# Substitutions in a Minibinder Against an AsnC Family Regulator

The target is an AsnC family transcriptional regulator from Limimaricola, or possibly one domain of it.

Target sequence: MSLPLFVQIRCKPGTTYKVADAIALKEIHSELYSTSGAFDLMVKIYVPEGEDIGMYLNEHLMGIEGIERTLTTQTFRVF

Starting binder sequence: MEEARRLYRELDLESPREIAEYFRKVLRRLVELYKENGGEFISEEARFLLIEIQSLKSQAKHEPPEYVRRHVSRALREFMKRFERVYG

Here is the predicted structure of the unmutated complex.
Amino acid sequence: MSLPLFVQIRCKPGTTYKVADAIALKEIHSELYSTSGAFDLMVKIYVPEGEDIGMYLNEHLMGIEGIERTLTTQTFRVF
Amino acid sequence: MEEARRLYRELDLESPREIAEYFRKVLRRLVELYKENGGEFISEEARFLLIEIQSLKSQAKHEPPEYVRRHVSRALREFMKRFERVYG
């Protein structure tokens, strides 16, 4: 059973929906939310088996125009 | 639209694999419609349908079978109602 990771994304002003569109079109999210606070989006991601998590995120997420910063939370157990 | 309806009628809602395959087909169609419309969504609800169907496909693939049968199948039924409103 694969475990998800969560990525919080801070977007440039006015770009949040464009970033969300890019995420959806890349088919990388399991859940995608807009959020209040220090970040604009919360993304739940299942990284494909055998993929390096850092490289996967760098390839598919960090290249999206509009992202200012991210915070990745890896999970270890589902309760 | 007519193809999505036909496939839904034939779908075994007790089979997570069939549910995931159905979601993949609908997702491909929604991406095609997006591209056919010049890379724009016809409405905000159309945008949310695309975002949601990718989520449902991922859940059908990665969540336990019992969760998929009980929760994702229910979400699919509600998704289809909204899909009909937007593209029907």

All structures and binding effects described here are computed, and none has been measured.

## L50E + H62N

Introduced into the starting design, our initial template, L50E + H62N produces a predicted loss in binding. Binder L50 packs against target L25, and binder H62 against target Y46. The variant cannot be placed reliably on the target. A charge beside leucine or the loss of the histidine ring could each be responsible.

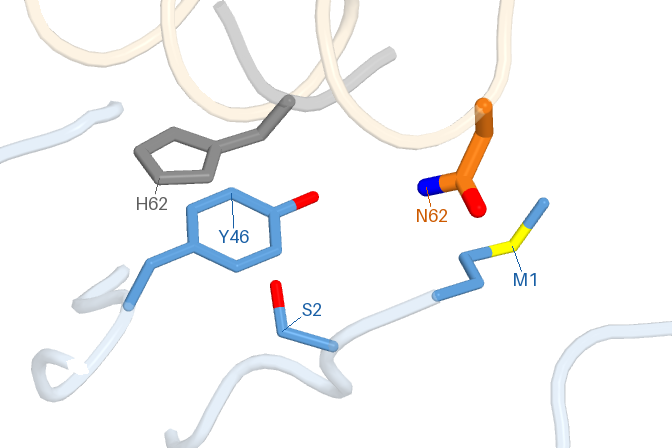
H62N is laid onto the earlier design's pose near target M1, S2 and Y46, with the old side chain gray, the new one orange and target residues blue. Dashes in these pictures mark polar contacts in a single prediction; the text follows the consensus of the predictions, so the two can differ.

## S58A

S58A is predicted to reduce affinity. In the template, S58 on helix 3 rests against target S30 and hydrogen bonds to it. The variant's pose is uncertain, but alanine removes only the hydroxyl, which suggests that this small polar link matters.

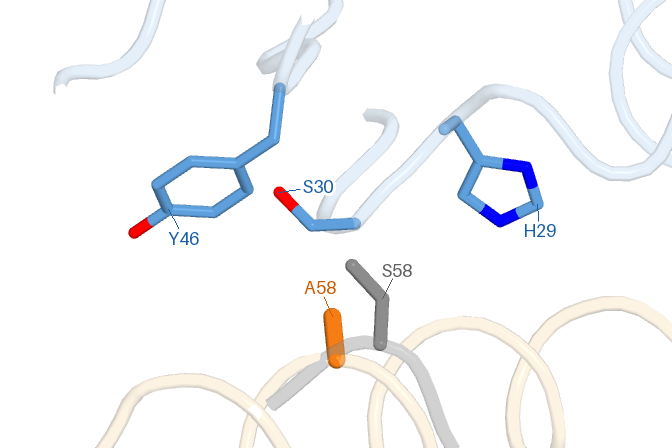
S58A is shown with target H29, S30 and Y46.

## Q54M

The predicted effect of Q54M is that binding gets weaker. Binder Q54 lies against target loop residues E27 and H29 and hydrogen bonds to the backbone of both. No dependable pose emerges with methionine, which offers similar length but lacks the amide that probably secures this loop.

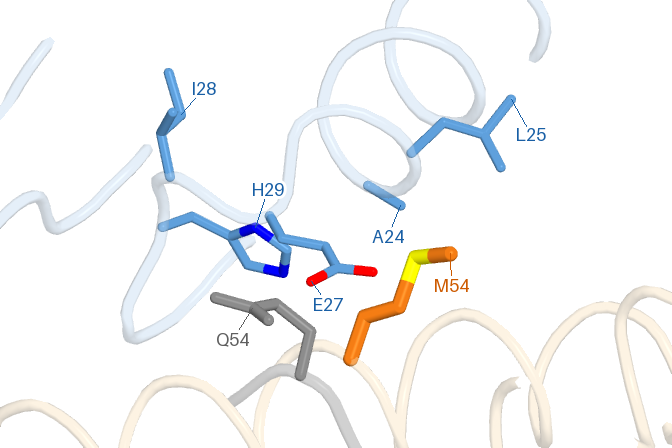
Q54M is shown with target A24, L25, E27, I28 and H29.

## R70E

Set against the template, the R70E variant is predicted to bind about equally well. R70, on binder helix 4, has no lasting contact with the target, which may explain why reversing its charge matters little. The variant's pose is uncertain, however, and the template stays unchanged.

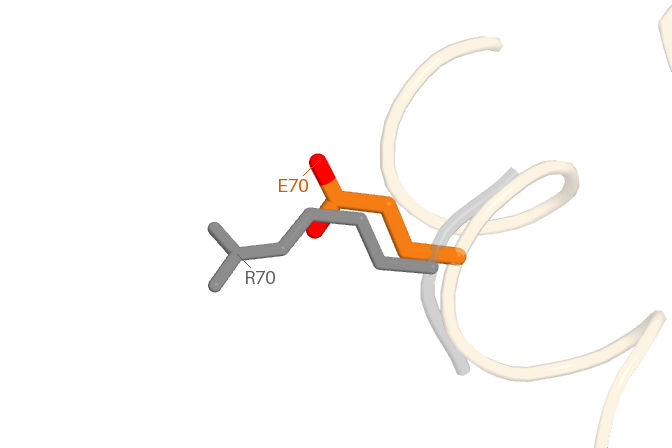
R70E is shown with no target residue close enough to draw.

## L27H + I51Y

With L27H + I51Y, the binder is expected to hold the target more tightly, and this variant becomes the template. Binder H27 packs against target E27, as leucine did. Y51 keeps isoleucine's contact with target A24 and its backbone hydrogen bond to H29, while also reaching A20, D21 and L32 and hydrogen bonding to the side chain and backbone of D21.

Binder R47 and F48 now touch target Y17, although binder S55 loses its hydrogen bond to target H29. A broad ring with a polar tip plausibly suits this mixed surface, but the two substitutions share the credit.

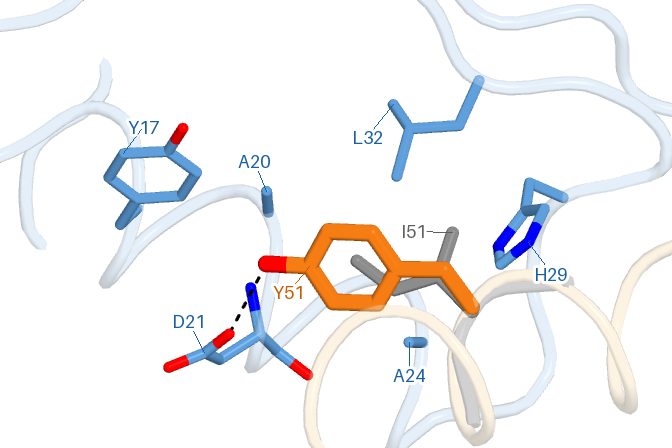
I51Y is shown with target Y17, A20, D21, A24, H29 and L32.

## R47L + K57R

R47L + K57R brings a large predicted setback for complex formation. In the template, R47 packs against target Y17 and forms a salt bridge with D21, while binder K57 pairs with target E27. The variant has no trustworthy pose. Arginine preserves the charge at 57, so losing the charge at 47 is the more likely cause.

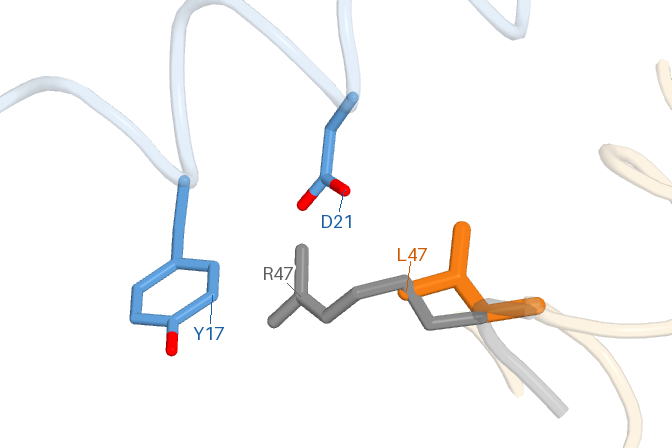
R47L is shown with target Y17 and D21.

## F41Y + L50M

Introducing F41Y + L50M produces a computed loss in binding. F41, in a binder loop, lies against target D21, and binder L50 covers target A24 and L25. Both substitutions are conservative, yet the variant's placement is uncertain. The contacts do not reveal whether the added hydroxyl or the more flexible chain is responsible.

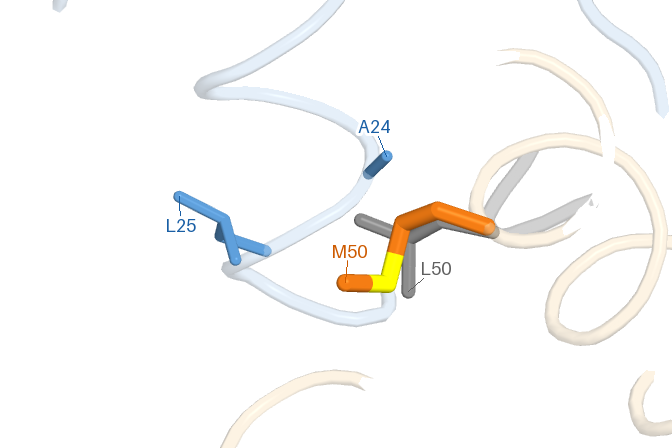
L50M is shown with target A24 and L25.

## Y34W + R47M

Y34W + R47M is predicted to reduce affinity sharply. Y34, on binder helix 2, packs against target L25, and the variant enlarges this ring while removing the charge that pairs with target D21. No reliable complex is obtained. Both variants lacking R47 fare much worse, which points to the salt bridge, although each carries another substitution.

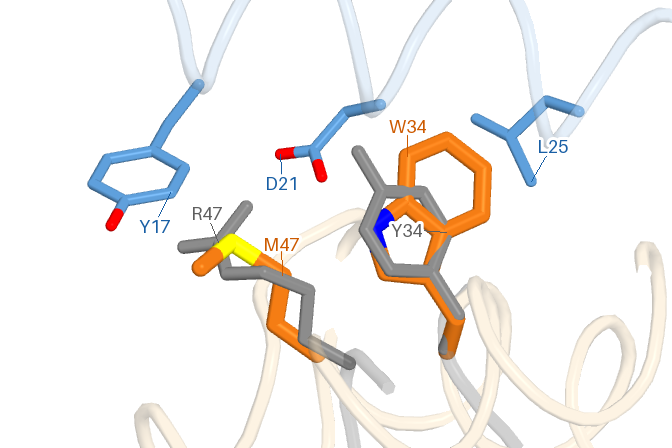
R47M and Y34W are shown with target Y17, D21 and L25.

## Y34W + Q54S

The expected effect of Y34W + Q54S is that binding weakens. W34 still packs against target L25, so tryptophan can be accommodated. S54 hydrogen bonds to the backbone of target A24 but gives up glutamine's contacts with E27 and H29, probably because it is too short. Binder Y51 also loses contact with target L32, and binder E63 its hydrogen bond to target Y46.

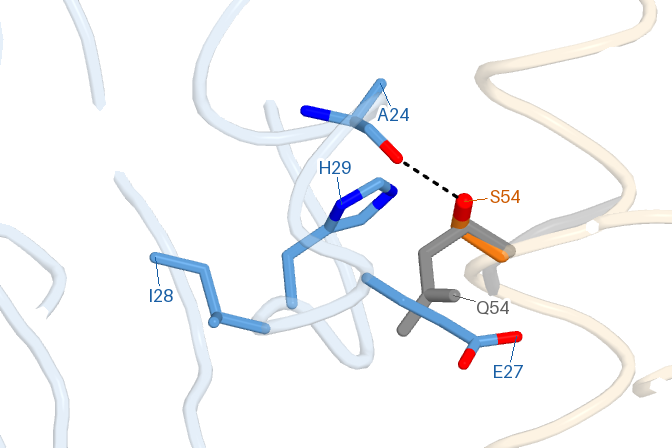
Q54S is shown with target A24, E27, I28 and H29.

## F48V

Compared with the template, the F48V variant is a stronger predicted binder and is carried forward. Phenylalanine packs against target Y17, whereas valine makes no persistent contact. Binder R28 gains a salt bridge with target E27, and binder Q54 gains hydrogen bonds to the backbone of target I23 and A24.

Meanwhile, binder R47 leaves target Y17, and binder Y51 loses its backbone-mediated bonds with target D21 and H29. The binder may settle differently, but these exchanges do not clearly explain the gain.

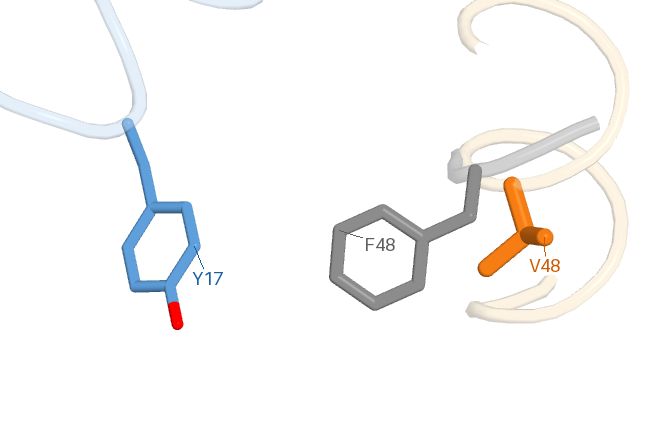
F48V is shown with target Y17.

## H27F

With H27F, the binder is modelled to bind more tightly, giving a new template. Histidine packs against target E27 and, in the preceding template, hydrogen bonds to the backbone of target A24. Phenylalanine keeps only the packing, while binder Y51 recovers its backbone-mediated bonds with target D21 and H29 and its contact with L32.

The R28 salt bridge disappears, as do the links from binder V31 to target L25 and binder Q54 to target I23. The nonpolar ring may favor a position that seats Y51 better.

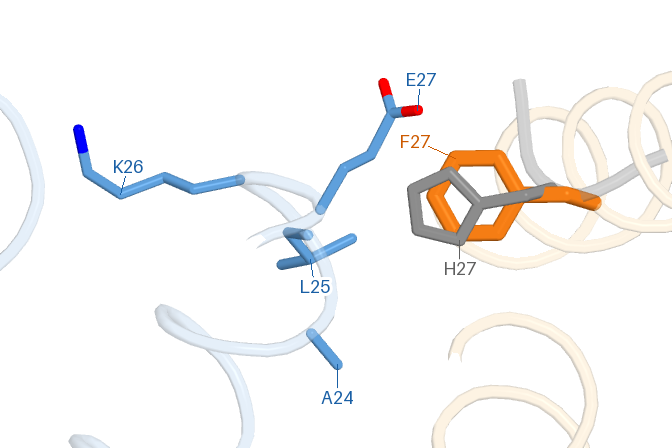
H27F is shown with target A24, L25, K26 and E27.

## L50E

For complex formation, L50E means a large predicted loss. Leucine covers target A24 and L25, and the glutamate variant finds no convincing pose. Burying a carboxylate against nonpolar side chains is probably costly. Here the substitution stands alone, suggesting that it also contributed to the result for L50E + H62N.

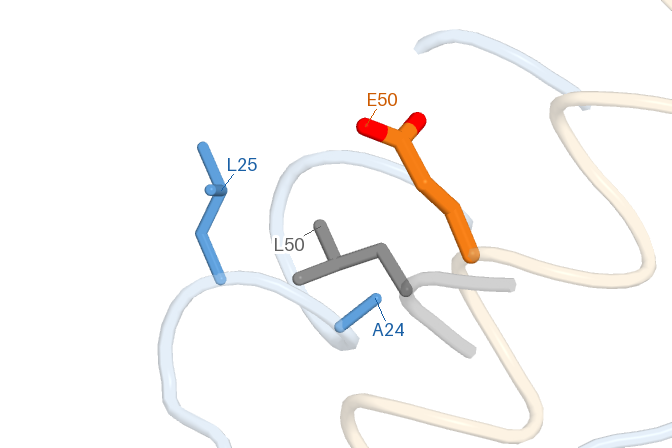
L50E is shown with target A24 and L25.

## F27I + H62V

Placed in the template, F27I + H62V produces a steep drop in predicted binding. Binder F27 lies against target E27, and binder H62 against target Y46. The variant's pose is unresolved. Both flat rings become β-branched side chains, which may pack less well, but their effects cannot be separated.

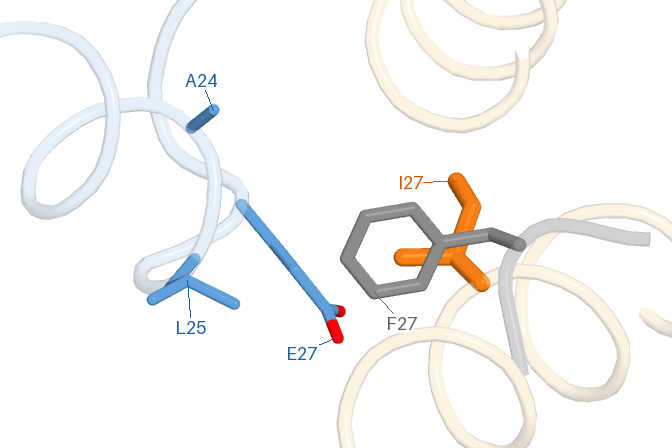
F27I is shown with target A24, L25 and E27.

## F41I + Y51H

F41I + Y51H is computed to lower affinity greatly. Binder F41 and Y51 both touch target D21, and Y51 also spans target A20, A24 and L32. The variant cannot be positioned with confidence. Histidine may be too short to reproduce tyrosine's contacts, though losing the ring at 41 could matter too.

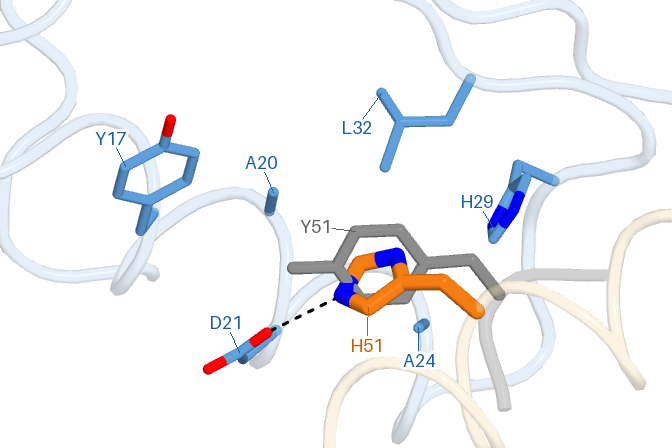
Y51H is shown with target Y17, A20, D21, A24, H29 and L32.

## E44N + V48F

The predicted effect of E44N + V48F is that binding gets stronger, and the pair enters the template. Binder E44 only grazes target Y17, and N44 has no lasting contact. The restored F48 packs against target Y17 again.

Removing this same ring earlier was also favorable, so its value may depend on the surrounding sequence, which now includes F27 and N44. The gain could also come from E44N, which is not tested alone.

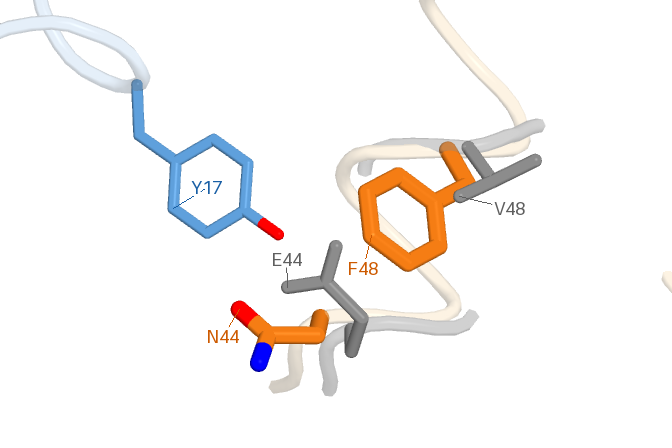
V48F and E44N are shown with target Y17.

## Q54I + P64S

Set against the template, the Q54I + P64S variant is a far weaker predicted binder. I54 packs against target A24, E27 and H29 but cannot make glutamine's hydrogen bonds to the loop backbone. Binder position 64 has no steady contact as either proline or serine, although an effect on the binder's own loop is possible. As with Q54M, nonpolar bulk seems a poor replacement for the amide.

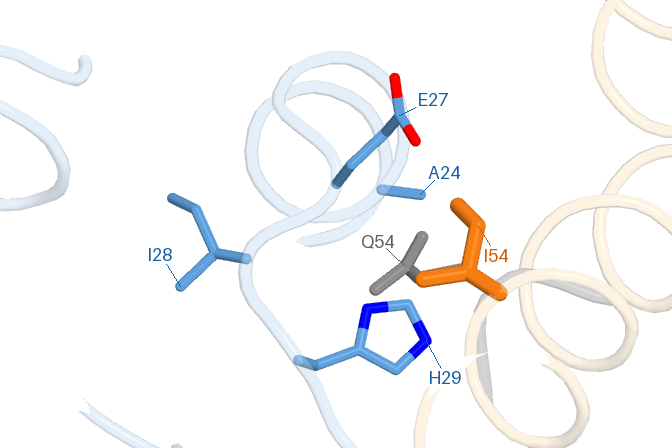
Q54I is shown with target A24, E27, I28 and H29.

## Y51N

With Y51N, the binder is expected to hold the target much more loosely. In this template, Y51 packs against target A20, D21, A24 and L32 and hydrogen bonds to D21 and the backbone of Y17. Asparagine retains only the main-chain bond to target H29, and binder F48 loses contact with target Y17. A small polar side chain apparently cannot fill this site.

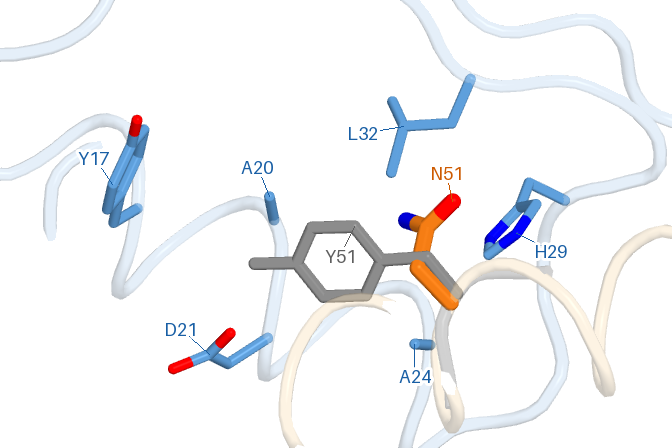
Y51N is shown with target Y17, A20, D21, A24, H29 and L32.

## Y34E

Y34E causes a large predicted loss in complex formation. Tyrosine packs against target L25, and the glutamate variant has no dependable pose. Since tryptophan preserves that contact, the likely problem is exchanging a large ring for a charge beside a hydrophobic residue.

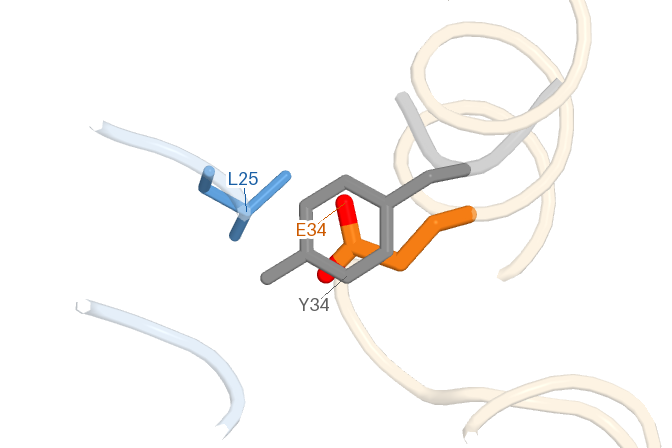
Y34E is shown with target L25.

## What the predictions favor

The best design is the template established by E44N + V48F. It differs from the start by L27F + E44N + I51Y, is predicted to bind far better, and has a confidently modelled interface.

Final binder sequence: MEEARRLYRELDLESPREIAEYFRKVFRRLVELYKENGGEFISNEARFLLYEIQSLKSQAKHEPPEYVRRHVSRALREFMKRFERVYG

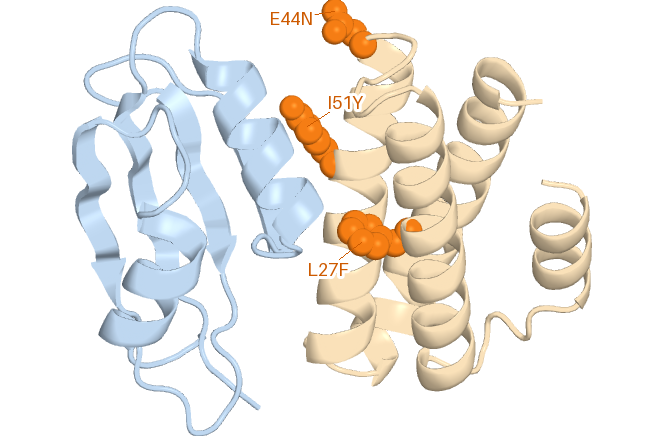
The final complex is shown with the target pale blue, the binder pale orange and the side chains that differ from the start as orange spheres.

The predictions favor an interface built mainly on binder helix 3. Position 51 suits tyrosine, which packs across target A20, D21, A24 and L32 while making hydrogen bonds. Position 54 suits glutamine for the backbone of target E27 and H29, and position 58 suits serine for target S30. Target A24 and L25 call for hydrophobic cover from binder L50, with binder Y34 also covering L25. Phenylalanine is preferred over histidine at binder position 27.

With less direct evidence, the models support keeping binder R47 and F41 against target D21, K57 against target E27, and H62 against target Y46. Binder S55 and E63 add polar contacts but are untested, and the value of F48 appears to depend on context. The changes to avoid are negative charges at binder positions 34 and 50, a small polar residue at 51, nonpolar replacements at 54 and 58, and probably loss of the positive charge at 47.